A review of nanobody variants against isochorismatase

The starting design is a nanobody of 115 residues that sits against an acidic stretch of loop and helix on isochorismatase, using all three CDR loops and part of its framework. The structures and binding outcomes described here all come from computation, not measurement.

Target: MALTLEQLRADVADILGEDPEEIPVDENLVDYGLDSVRLMSLAAAWRRDHGIEVAFADLAEKPALEAWAPLLGVTG

Starting design: QLQLVESGGGLVQAGGSMRLSCAASRNDGISHMGWHRQAPGKQRELVAKIRDDEPKYADSVKGRFTISRDNTKNTVYLQMNSLKVEDTAVYYCAALMKYTYRTYWGQGTQVTVSS

This is the structural model for those sequences.
């Protein structure tokens, strides 16, 4: 199943304990509580649930949803 | 189109206080508003945000800064007390849009804290 932008935001909101309506697409998610443990958990869930293979370092380089979308193969 | 207008910046001595204001041209379609800052040579960082009168703060400003909102004027405020030289930065008002989830920014206002 392809990961949508809405699902991406929901997954991030869930791991951060935030309302999905408060997750920006163009801001640094570290400001919203992202850390390496949470990022590893997201990557594992995306591999498990969507078959997505992405390097942790690539996600950590620019931790923002709009930077992640092409790496994760997100469709509208 | 949403516009954000900051005011209130300037020069202040360490230990002093300053209040920033940000007026939004409308308040419909906004998830939260907040303040970020960028010090010389550093990345922009979140300082405080507020949604439905619930504030959240960066650790570096907790207990010193207070964000509040006046819904009748579509204005958010940042009260900055016990200012430190490290608080010197350009402060940007920000609004997160509900449906696009993109952030709109003001032009920024300089806050300079002298020792």
């Amino acid at each position: 199943m392809a990961l949508t932008l809405e699902q991406l935001r929901a997954d991030v909101a869930d791991i951060l304990g935030e309302d999905p309506e408060e997750i920006p697409v163009d801001e640094n998610l570290v400001d919203y509580g992202l850390d390496s443990v949470r990022l590893m958990s997201l990557a594992a869930a995306w591999r498990r649930d969507h078959g997505i293979e992405v390097a942790f370092a690539d996600l950590a380089e620019k931790p923002a949803l709009e930077a992640w979308a092409p790496l994760l193969g997100v469709t509208g | 189109q949403l516009q954000l207008v900051e005011s209130g910046g300037g020069l202040v001595q360490a230990g002093g206080s300053m209040r920033l204001s940000c007026a939004a041209s409308r308040n419909d379609g906004i998830s939260h508003m907040g303040w970020h800052r960028q010090a010389p040579g550093k990345q922009r960082e979140l300082v405080a945000k507020i949604r439905d009168d619930e504030p959240k703060y960066a650790d570096s400003v907790k207990g010193r800064f207070t964000i509040s909102r006046d819904n009748t004027k579509n204005t958010v405020y940042l009260q900055m007390n016990s200012l430190k030289v490290e608080d010197t930065a350009v402060y940007y008002c920000a609004a997160l849009m509900k449906y696009t989830y993109r952030t709109y920014w003001g032009q920024g206002t300089q806050v300079t804290v002298s020792s």

Residues are numbered sequentially along each chain, not by an antibody scheme. In the binder's CDR1, Ser31 and His32 meet target Glu21, Glu22 and Tyr32. In CDR2, Lys49, Arg51 and Lys56 face target Glu18, Asp19, Glu21 and Glu22. CDR3 runs along the target from Glu21 to Glu27 and reaches its Arg9 and Glu66. From the framework, His36 and Trp105 touch target Glu27, and Leu46 meets target Asp31. Each trial changes one binder residue in the parent, the best design so far.

The first trial puts asparagine in place of Leu96, a CDR3 residue resting against target Glu22 and Pro24. Introduced into the binder, this mutation lowers the predicted affinity, and leucine stays. Asparagine touches only Pro24, and binder His32 loses some of its hold on target Glu22 and Tyr32. A smaller, polar side chain probably fills this space less well.

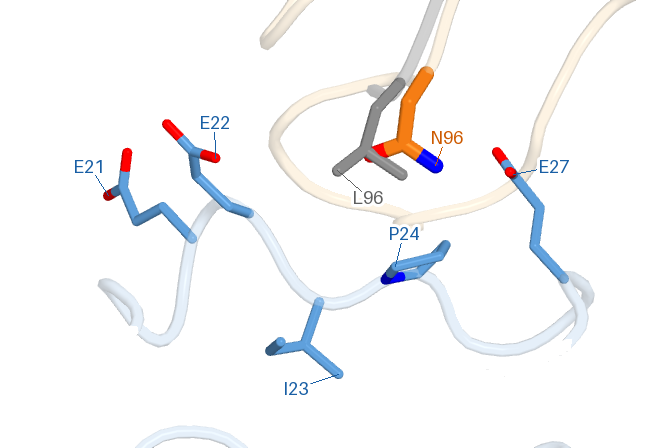
Asparagine (orange) in place of binder Leu96 (gray), with target Glu21, Glu22, Ile23, Pro24 and Glu27 in blue. Here and below, any dashes link polar atoms that lie close in one sampled model; a bond that most other predictions lack is treated as absent in the text.

Next comes leucine in place of Arg51, which forms salt bridges from CDR2 to target Asp19, Glu21 and Glu22. For this variant, the computed strength of binding shrinks, so the parent stands. Leucine keeps only a contact with Glu22, and binder His32 loses its hydrogen bonds to the target. The acidic cluster appears to need a positive partner here.

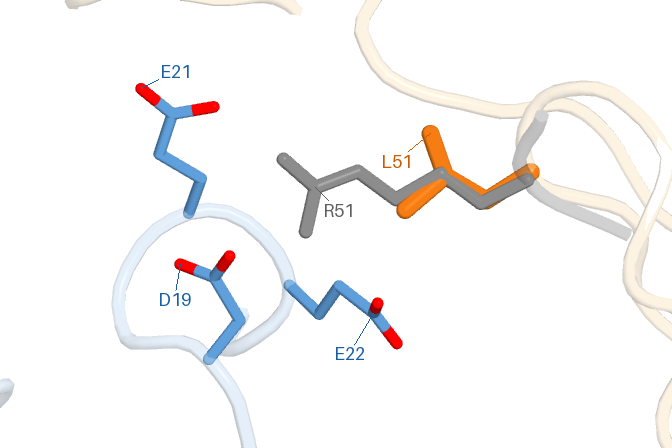
Leucine in place of binder Arg51, with target Asp19, Glu21 and Glu22.

The third trial places asparagine at the position of Thr100, a CDR3 residue that just grazes target Val25. The mutation seems favorable to predicted binding, and Asn100 joins the parent. Asparagine is no more engaged with Val25 than threonine is. Elsewhere, binder Lys98 gains a salt bridge to target Glu21, while binder Tyr101 loses a hydrogen bond to target Arg9. The loop may settle differently, but the local contacts do not explain the gain.

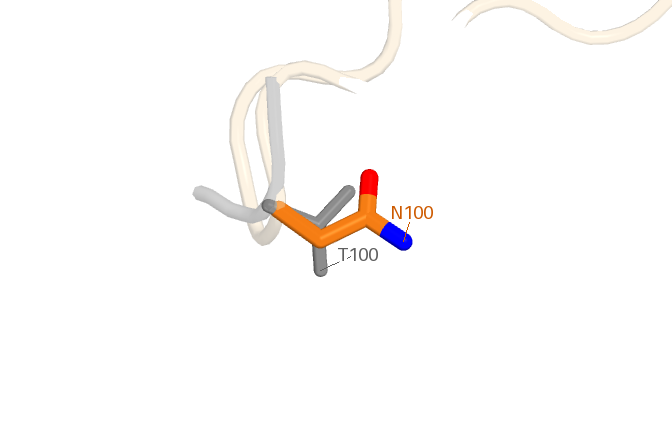
Asparagine in place of binder Thr100, with no target residue close enough to draw.

Tyrosine is then tried in place of Arg102, which lies against target Val25 and Asp26 and forms salt bridges with Asp26 and Glu66. As a result, modelled affinity decreases sharply, and arginine is kept. Tyrosine still covers Val25 and Asp26 but cannot pair with the acids, which suggests that charge is the main contribution of this CDR3 position.

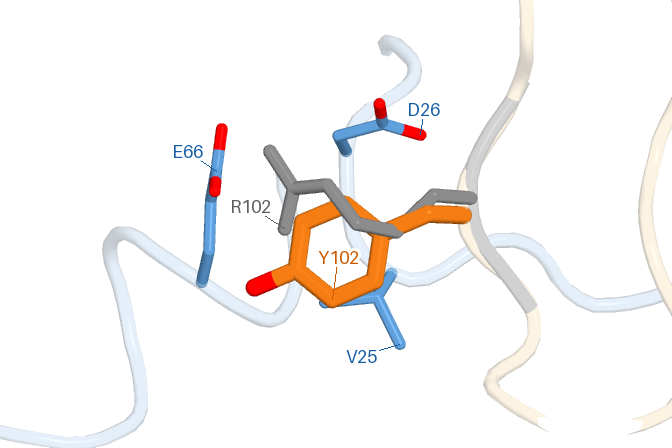
Tyrosine in place of binder Arg102, with target Val25, Asp26 and Glu66.

Leucine in place of Arg51 returns, now in the parent carrying Asn100, where arginine still pairs with target Asp19, Glu21 and Glu22. Introduced here, it compromises predicted affinity and is set aside. Again only a contact with Glu22 remains. Binder His32 loses nothing this time, so the missing salt bridges are the likelier cause in both trials.

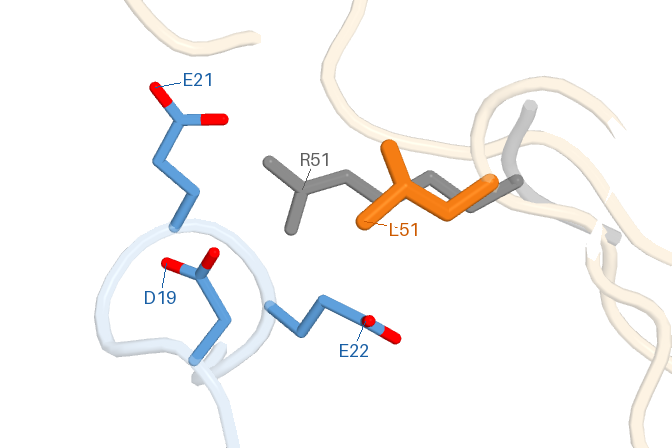
Leucine in place of binder Arg51 in the Asn100 parent, with target Asp19, Glu21 and Glu22.

The sixth trial puts glycine in place of Thr103, a CDR3 residue hydrogen-bonded to target Asp26 and Glu27. For the glycine variant, the expected strength of binding shrinks greatly, and threonine stays. The variant cannot be placed reliably on the target, so its contacts are unknown. Glycine removes a hydroxyl and frees the backbone, and either change could unsettle this end of the loop.

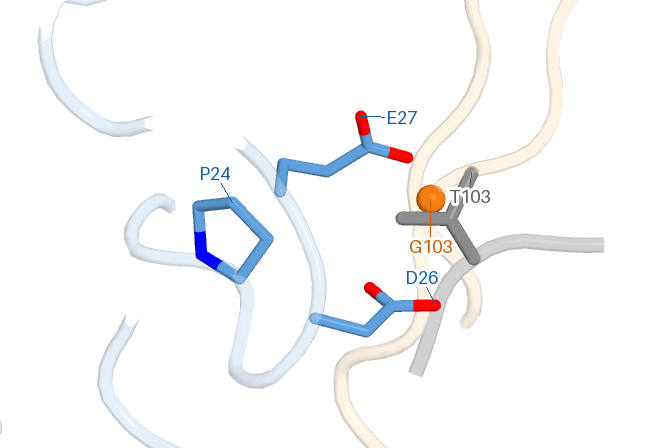
Glycine in place of binder Thr103, with target Pro24, Asp26 and Glu27.

In CDR2, arginine goes in place of Lys49, which in this parent pairs with target Glu22 and leans on target Tyr32. The mutation appears favorable to computed binding, and Arg49 is carried forward. Arginine keeps those contacts and adds a salt bridge to target Glu18. Binder Leu46 also meets target Tyr32, although binder Trp105 leaves target Glu27. Arginine's longer reach and broader charged group probably span the glutamates more easily.

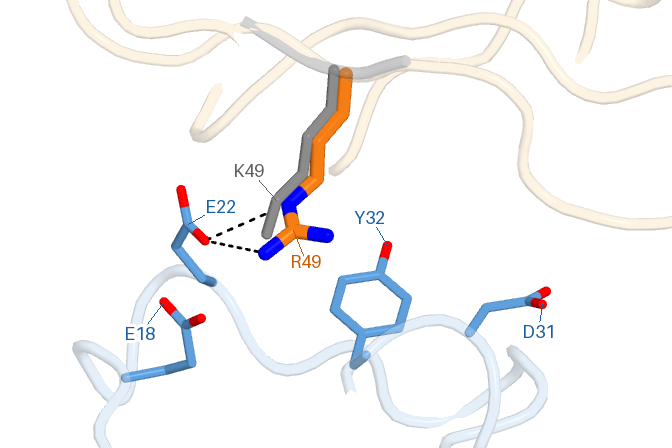
Arginine in place of binder Lys49, with target Glu18, Glu22, Asp31 and Tyr32.

The next mutation is glutamate in place of Tyr99, a CDR3 residue with no lasting contact with the target. With this change, predicted affinity holds, and the parent is retained. Glutamate likewise finds no regular partner, which may be why its negative charge is tolerated despite the acidic target.

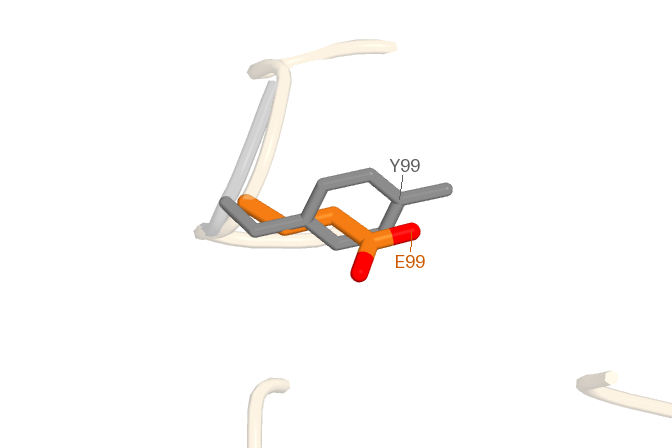
Glutamate in place of binder Tyr99, with no target residue near enough to show.

The ninth trial puts asparagine in place of Arg49, the partner of target Glu18, Glu22 and Tyr32. Introduced into the binder, it gives a much lower modelled affinity, so arginine remains. Asparagine only brushes target Tyr32, and binder Leu46 loses its contact with that ring. Binder Lys56 picks up a salt bridge to Glu22, but this apparently cannot replace a long, positive side chain at position 49.

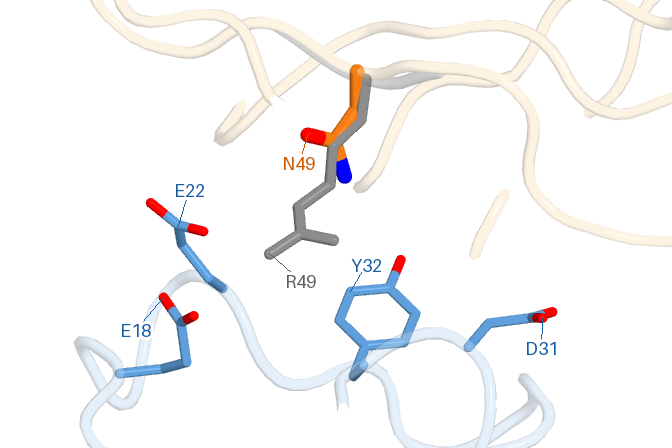
Asparagine in place of binder Arg49, with target Glu18, Glu22, Asp31 and Tyr32.

In CDR1, arginine is tried in place of His32, which sits against target Glu22 and Tyr32 and hydrogen-bonds to the latter. For this variant, the predicted strength of binding persists, and the parent keeps histidine. Arginine retains those contacts, adding salt bridges to target Glu22 and Glu27 and a hydrogen bond to the Glu22 backbone. However, binder Arg51 and Lys98 lose their salt bridges to target Glu21, so gains and losses may cancel.

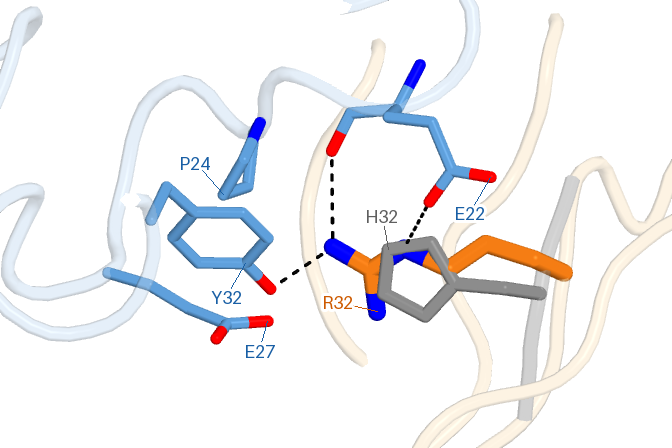
Arginine in place of binder His32, with target Glu22, Pro24, Glu27 and Tyr32.

One residue earlier, histidine goes in place of Ser31, which hydrogen-bonds to the backbone of target Glu21. Placed in the parent, it seems unfavorable to predicted binding and is dropped. Histidine rests on Glu21 without the hydrogen bond. Binder Lys98 loses its hold on Glu21, and binder Arg51 sits less closely against target Asp19. The ring may be crowding its charged neighbors.

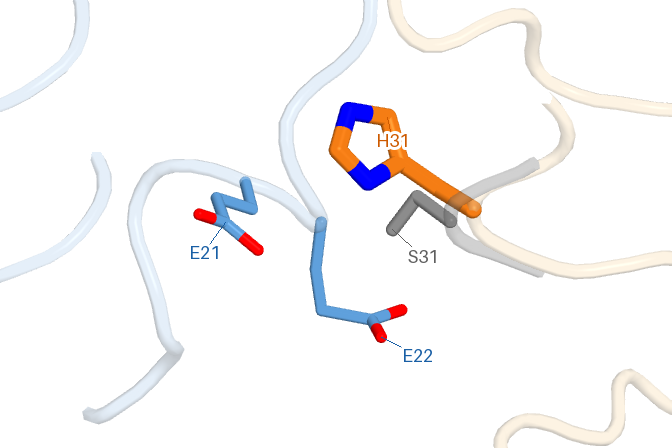
Histidine in place of binder Ser31, with target Glu21 and Glu22.

The twelfth trial puts phenylalanine in place of Leu96, over target Glu22 and Pro24. As a result, computed affinity decreases steeply, and the parent is unchanged. The ring touches the whole target stretch from Glu21 to Pro24, but its surroundings rearrange. Binder Ser31 moves its hydrogen bond from Glu21 to Glu22, binder Arg49 gains one to the backbone of target Asp31, and binder His32 and Leu46 no longer lie against target Tyr32. The ring is probably too bulky, gaining contact at the expense of overall fit.

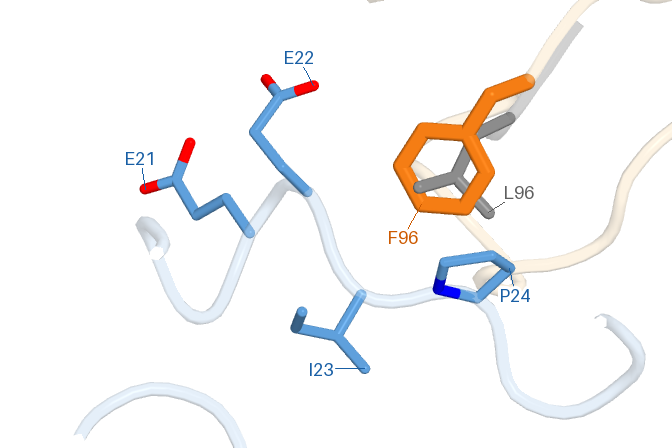
Phenylalanine in place of binder Leu96, with target Glu21, Glu22, Ile23 and Pro24.

Asparagine then goes in place of Lys98, a CDR3 residue that lies along target Glu21 and forms a salt bridge with it. Introduced into the binder, it leaves expected affinity about the same and is not adopted. Asparagine hardly reaches Glu21, and binder Arg51 loses its salt bridges to target Glu21 and Glu22, while binder Tyr101 gains a hydrogen bond to Glu21. The lysine seems dispensable, though the contacts do not explain why the losses at Arg51 are tolerated.

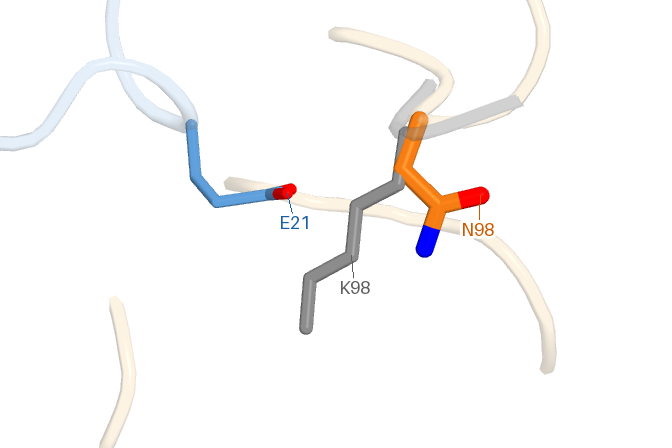
Asparagine in place of binder Lys98, with target Glu21.

The following trial has tyrosine in place of Leu96, again at the contact with target Glu22 and Pro24. For this variant, the predicted strength of binding shrinks severely, and leucine is kept. No dependable bound arrangement emerges. Together with asparagine and phenylalanine, the result suggests a space suited to a nonpolar side chain of moderate size.

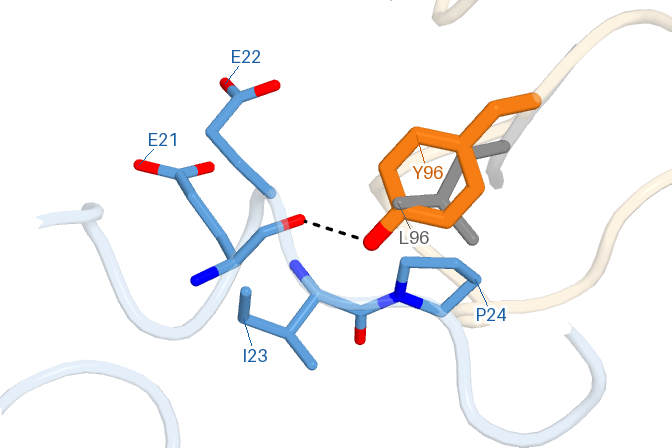
Tyrosine in place of binder Leu96, with target Glu21, Glu22, Ile23 and Pro24.

Serine is tried in place of Tyr101, which touches target Arg9 and Glu21 and shares a backbone hydrogen bond with target Val25. The mutation seems inconsequential for modelled binding, and the parent keeps tyrosine. Serine preserves the backbone bond and the Arg9 contact but leaves Glu21, and binder Lys98 loses its salt bridge there. This CDR3 position probably contributes more through its backbone than through its ring.

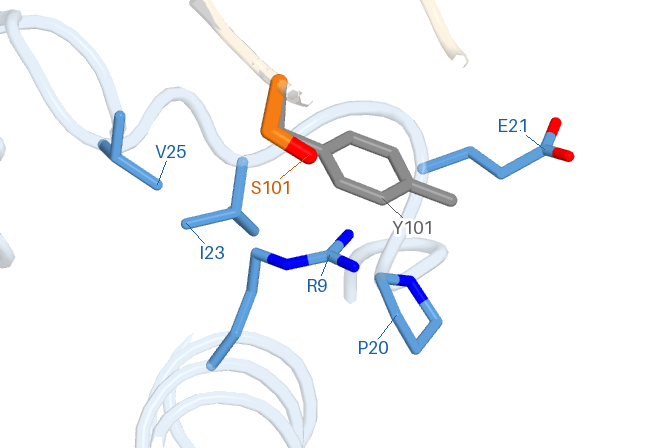
Serine in place of binder Tyr101, with target Arg9, Pro20, Glu21, Ile23 and Val25.

The sixteenth trial puts valine in place of Ser31, the hydrogen-bond partner of the target's Glu21 backbone. As a result, predicted affinity increases, and Val31 enters the parent. Valine trades the hydrogen bond for close contact with Glu21. Binder Arg51 and Lys98 sit less snugly against target Asp19 and Glu21 respectively, but their salt bridges survive. A compact nonpolar side chain may fit where the larger histidine disturbs its neighbors.

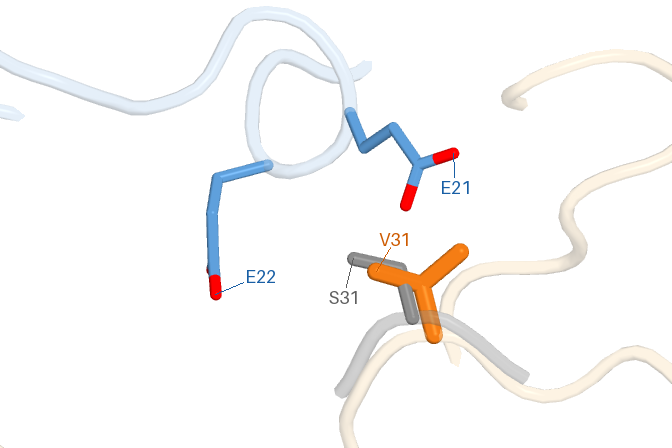
Valine in place of binder Ser31, with target Glu21 and Glu22.

Next is tyrosine in place of His32, which in this parent touches and hydrogen-bonds to both target Glu22 and target Tyr32. Introduced into the binder, it compromises computed affinity, so histidine stays. The new ring keeps these contacts except for the hydrogen bond to Glu22. Binder Val31 shifts from target Glu21 to Glu22, and binder Lys56 gains a salt bridge to Glu22. Histidine and arginine can each make a polar bond to that glutamate, which may explain why they fare better.

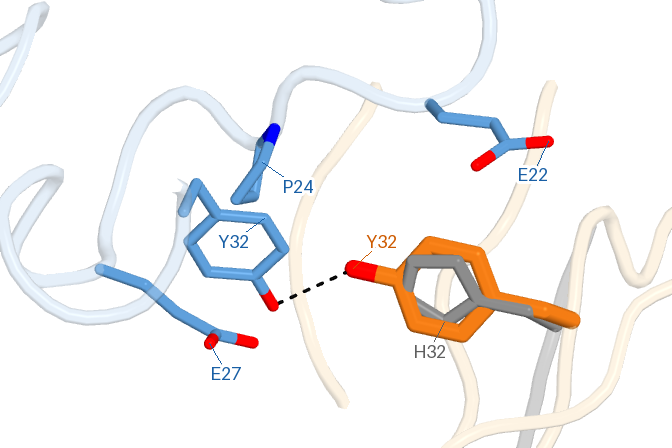
Tyrosine in place of binder His32, with target Glu22, Pro24, Glu27 and Tyr32.

Lysine then goes back in place of Arg49, which pairs with target Glu18 and Glu22 and lies against target Tyr32. In the Val31 parent, this reversal seems unfavorable to predicted binding, and arginine is retained. Lysine keeps only the Glu22 salt bridge, while binder Val31 moves against Glu22 and binder His32 eases away from it. This supports the inference that the shape of the charged side chain matters here as well as its charge.

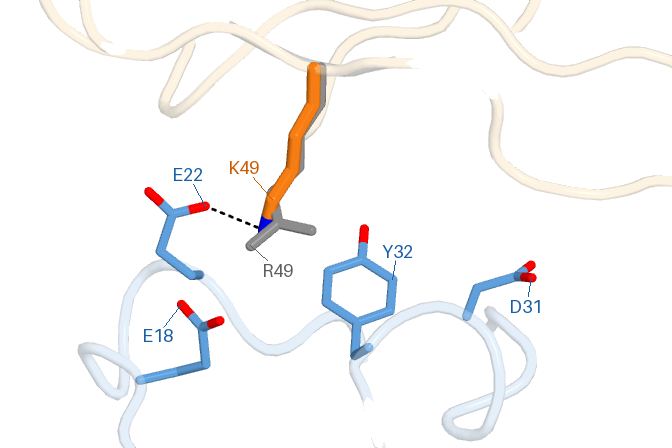
Lysine in place of binder Arg49, with target Glu18, Glu22, Asp31 and Tyr32.

The best design overall carries valine in place of Ser31, arginine in place of Lys49 and asparagine in place of Thr100. It is predicted to bind far better than the starting design, and its interface is modelled with confidence.

Final design: QLQLVESGGGLVQAGGSMRLSCAASRNDGIVHMGWHRQAPGKQRELVARIRDDEPKYADSVKGRFTISRDNTKNTVYLQMNSLKVEDTAVYYCAALMKYNYRTYWGQGTQVTVSS

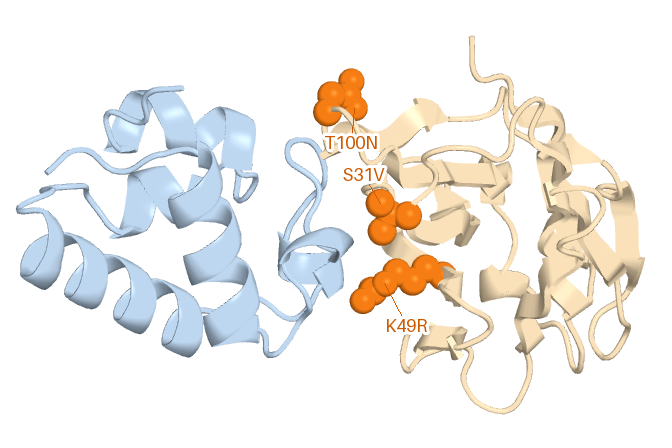
The final complex, with the target in pale blue, the binder in pale orange and the side chains of binder Val31, Arg49 and Asn100 as orange spheres.

Against this target, the predictions favor well-placed positive charge: arginine at binder position 49 for target Glu18 and Glu22, at 51 for target Asp19, Glu21 and Glu22, and at 102 for target Asp26 and Glu66. They also favor leucine at binder position 96 over target Glu22 and Pro24, and threonine at 103 to hydrogen-bond with target Asp26 and Glu27. In CDR1 they prefer a compact valine at 31, and histidine or arginine at 32. Asparagine at 100 helps for reasons that remain unclear. Binder positions 98, 99 and 101 each tolerate the one substitution tried, while binder His36, Leu46 and Lys56 contact the target but are untested.

The predictions argue against neutral replacements for the arginines at 49, 51 and 102, against an aromatic ring or a small polar residue at 96, and against glycine at 103, histidine at 31 and tyrosine at 32. They do not reward added contacts as such, so a new side chain is best judged together with what it does to its neighbors.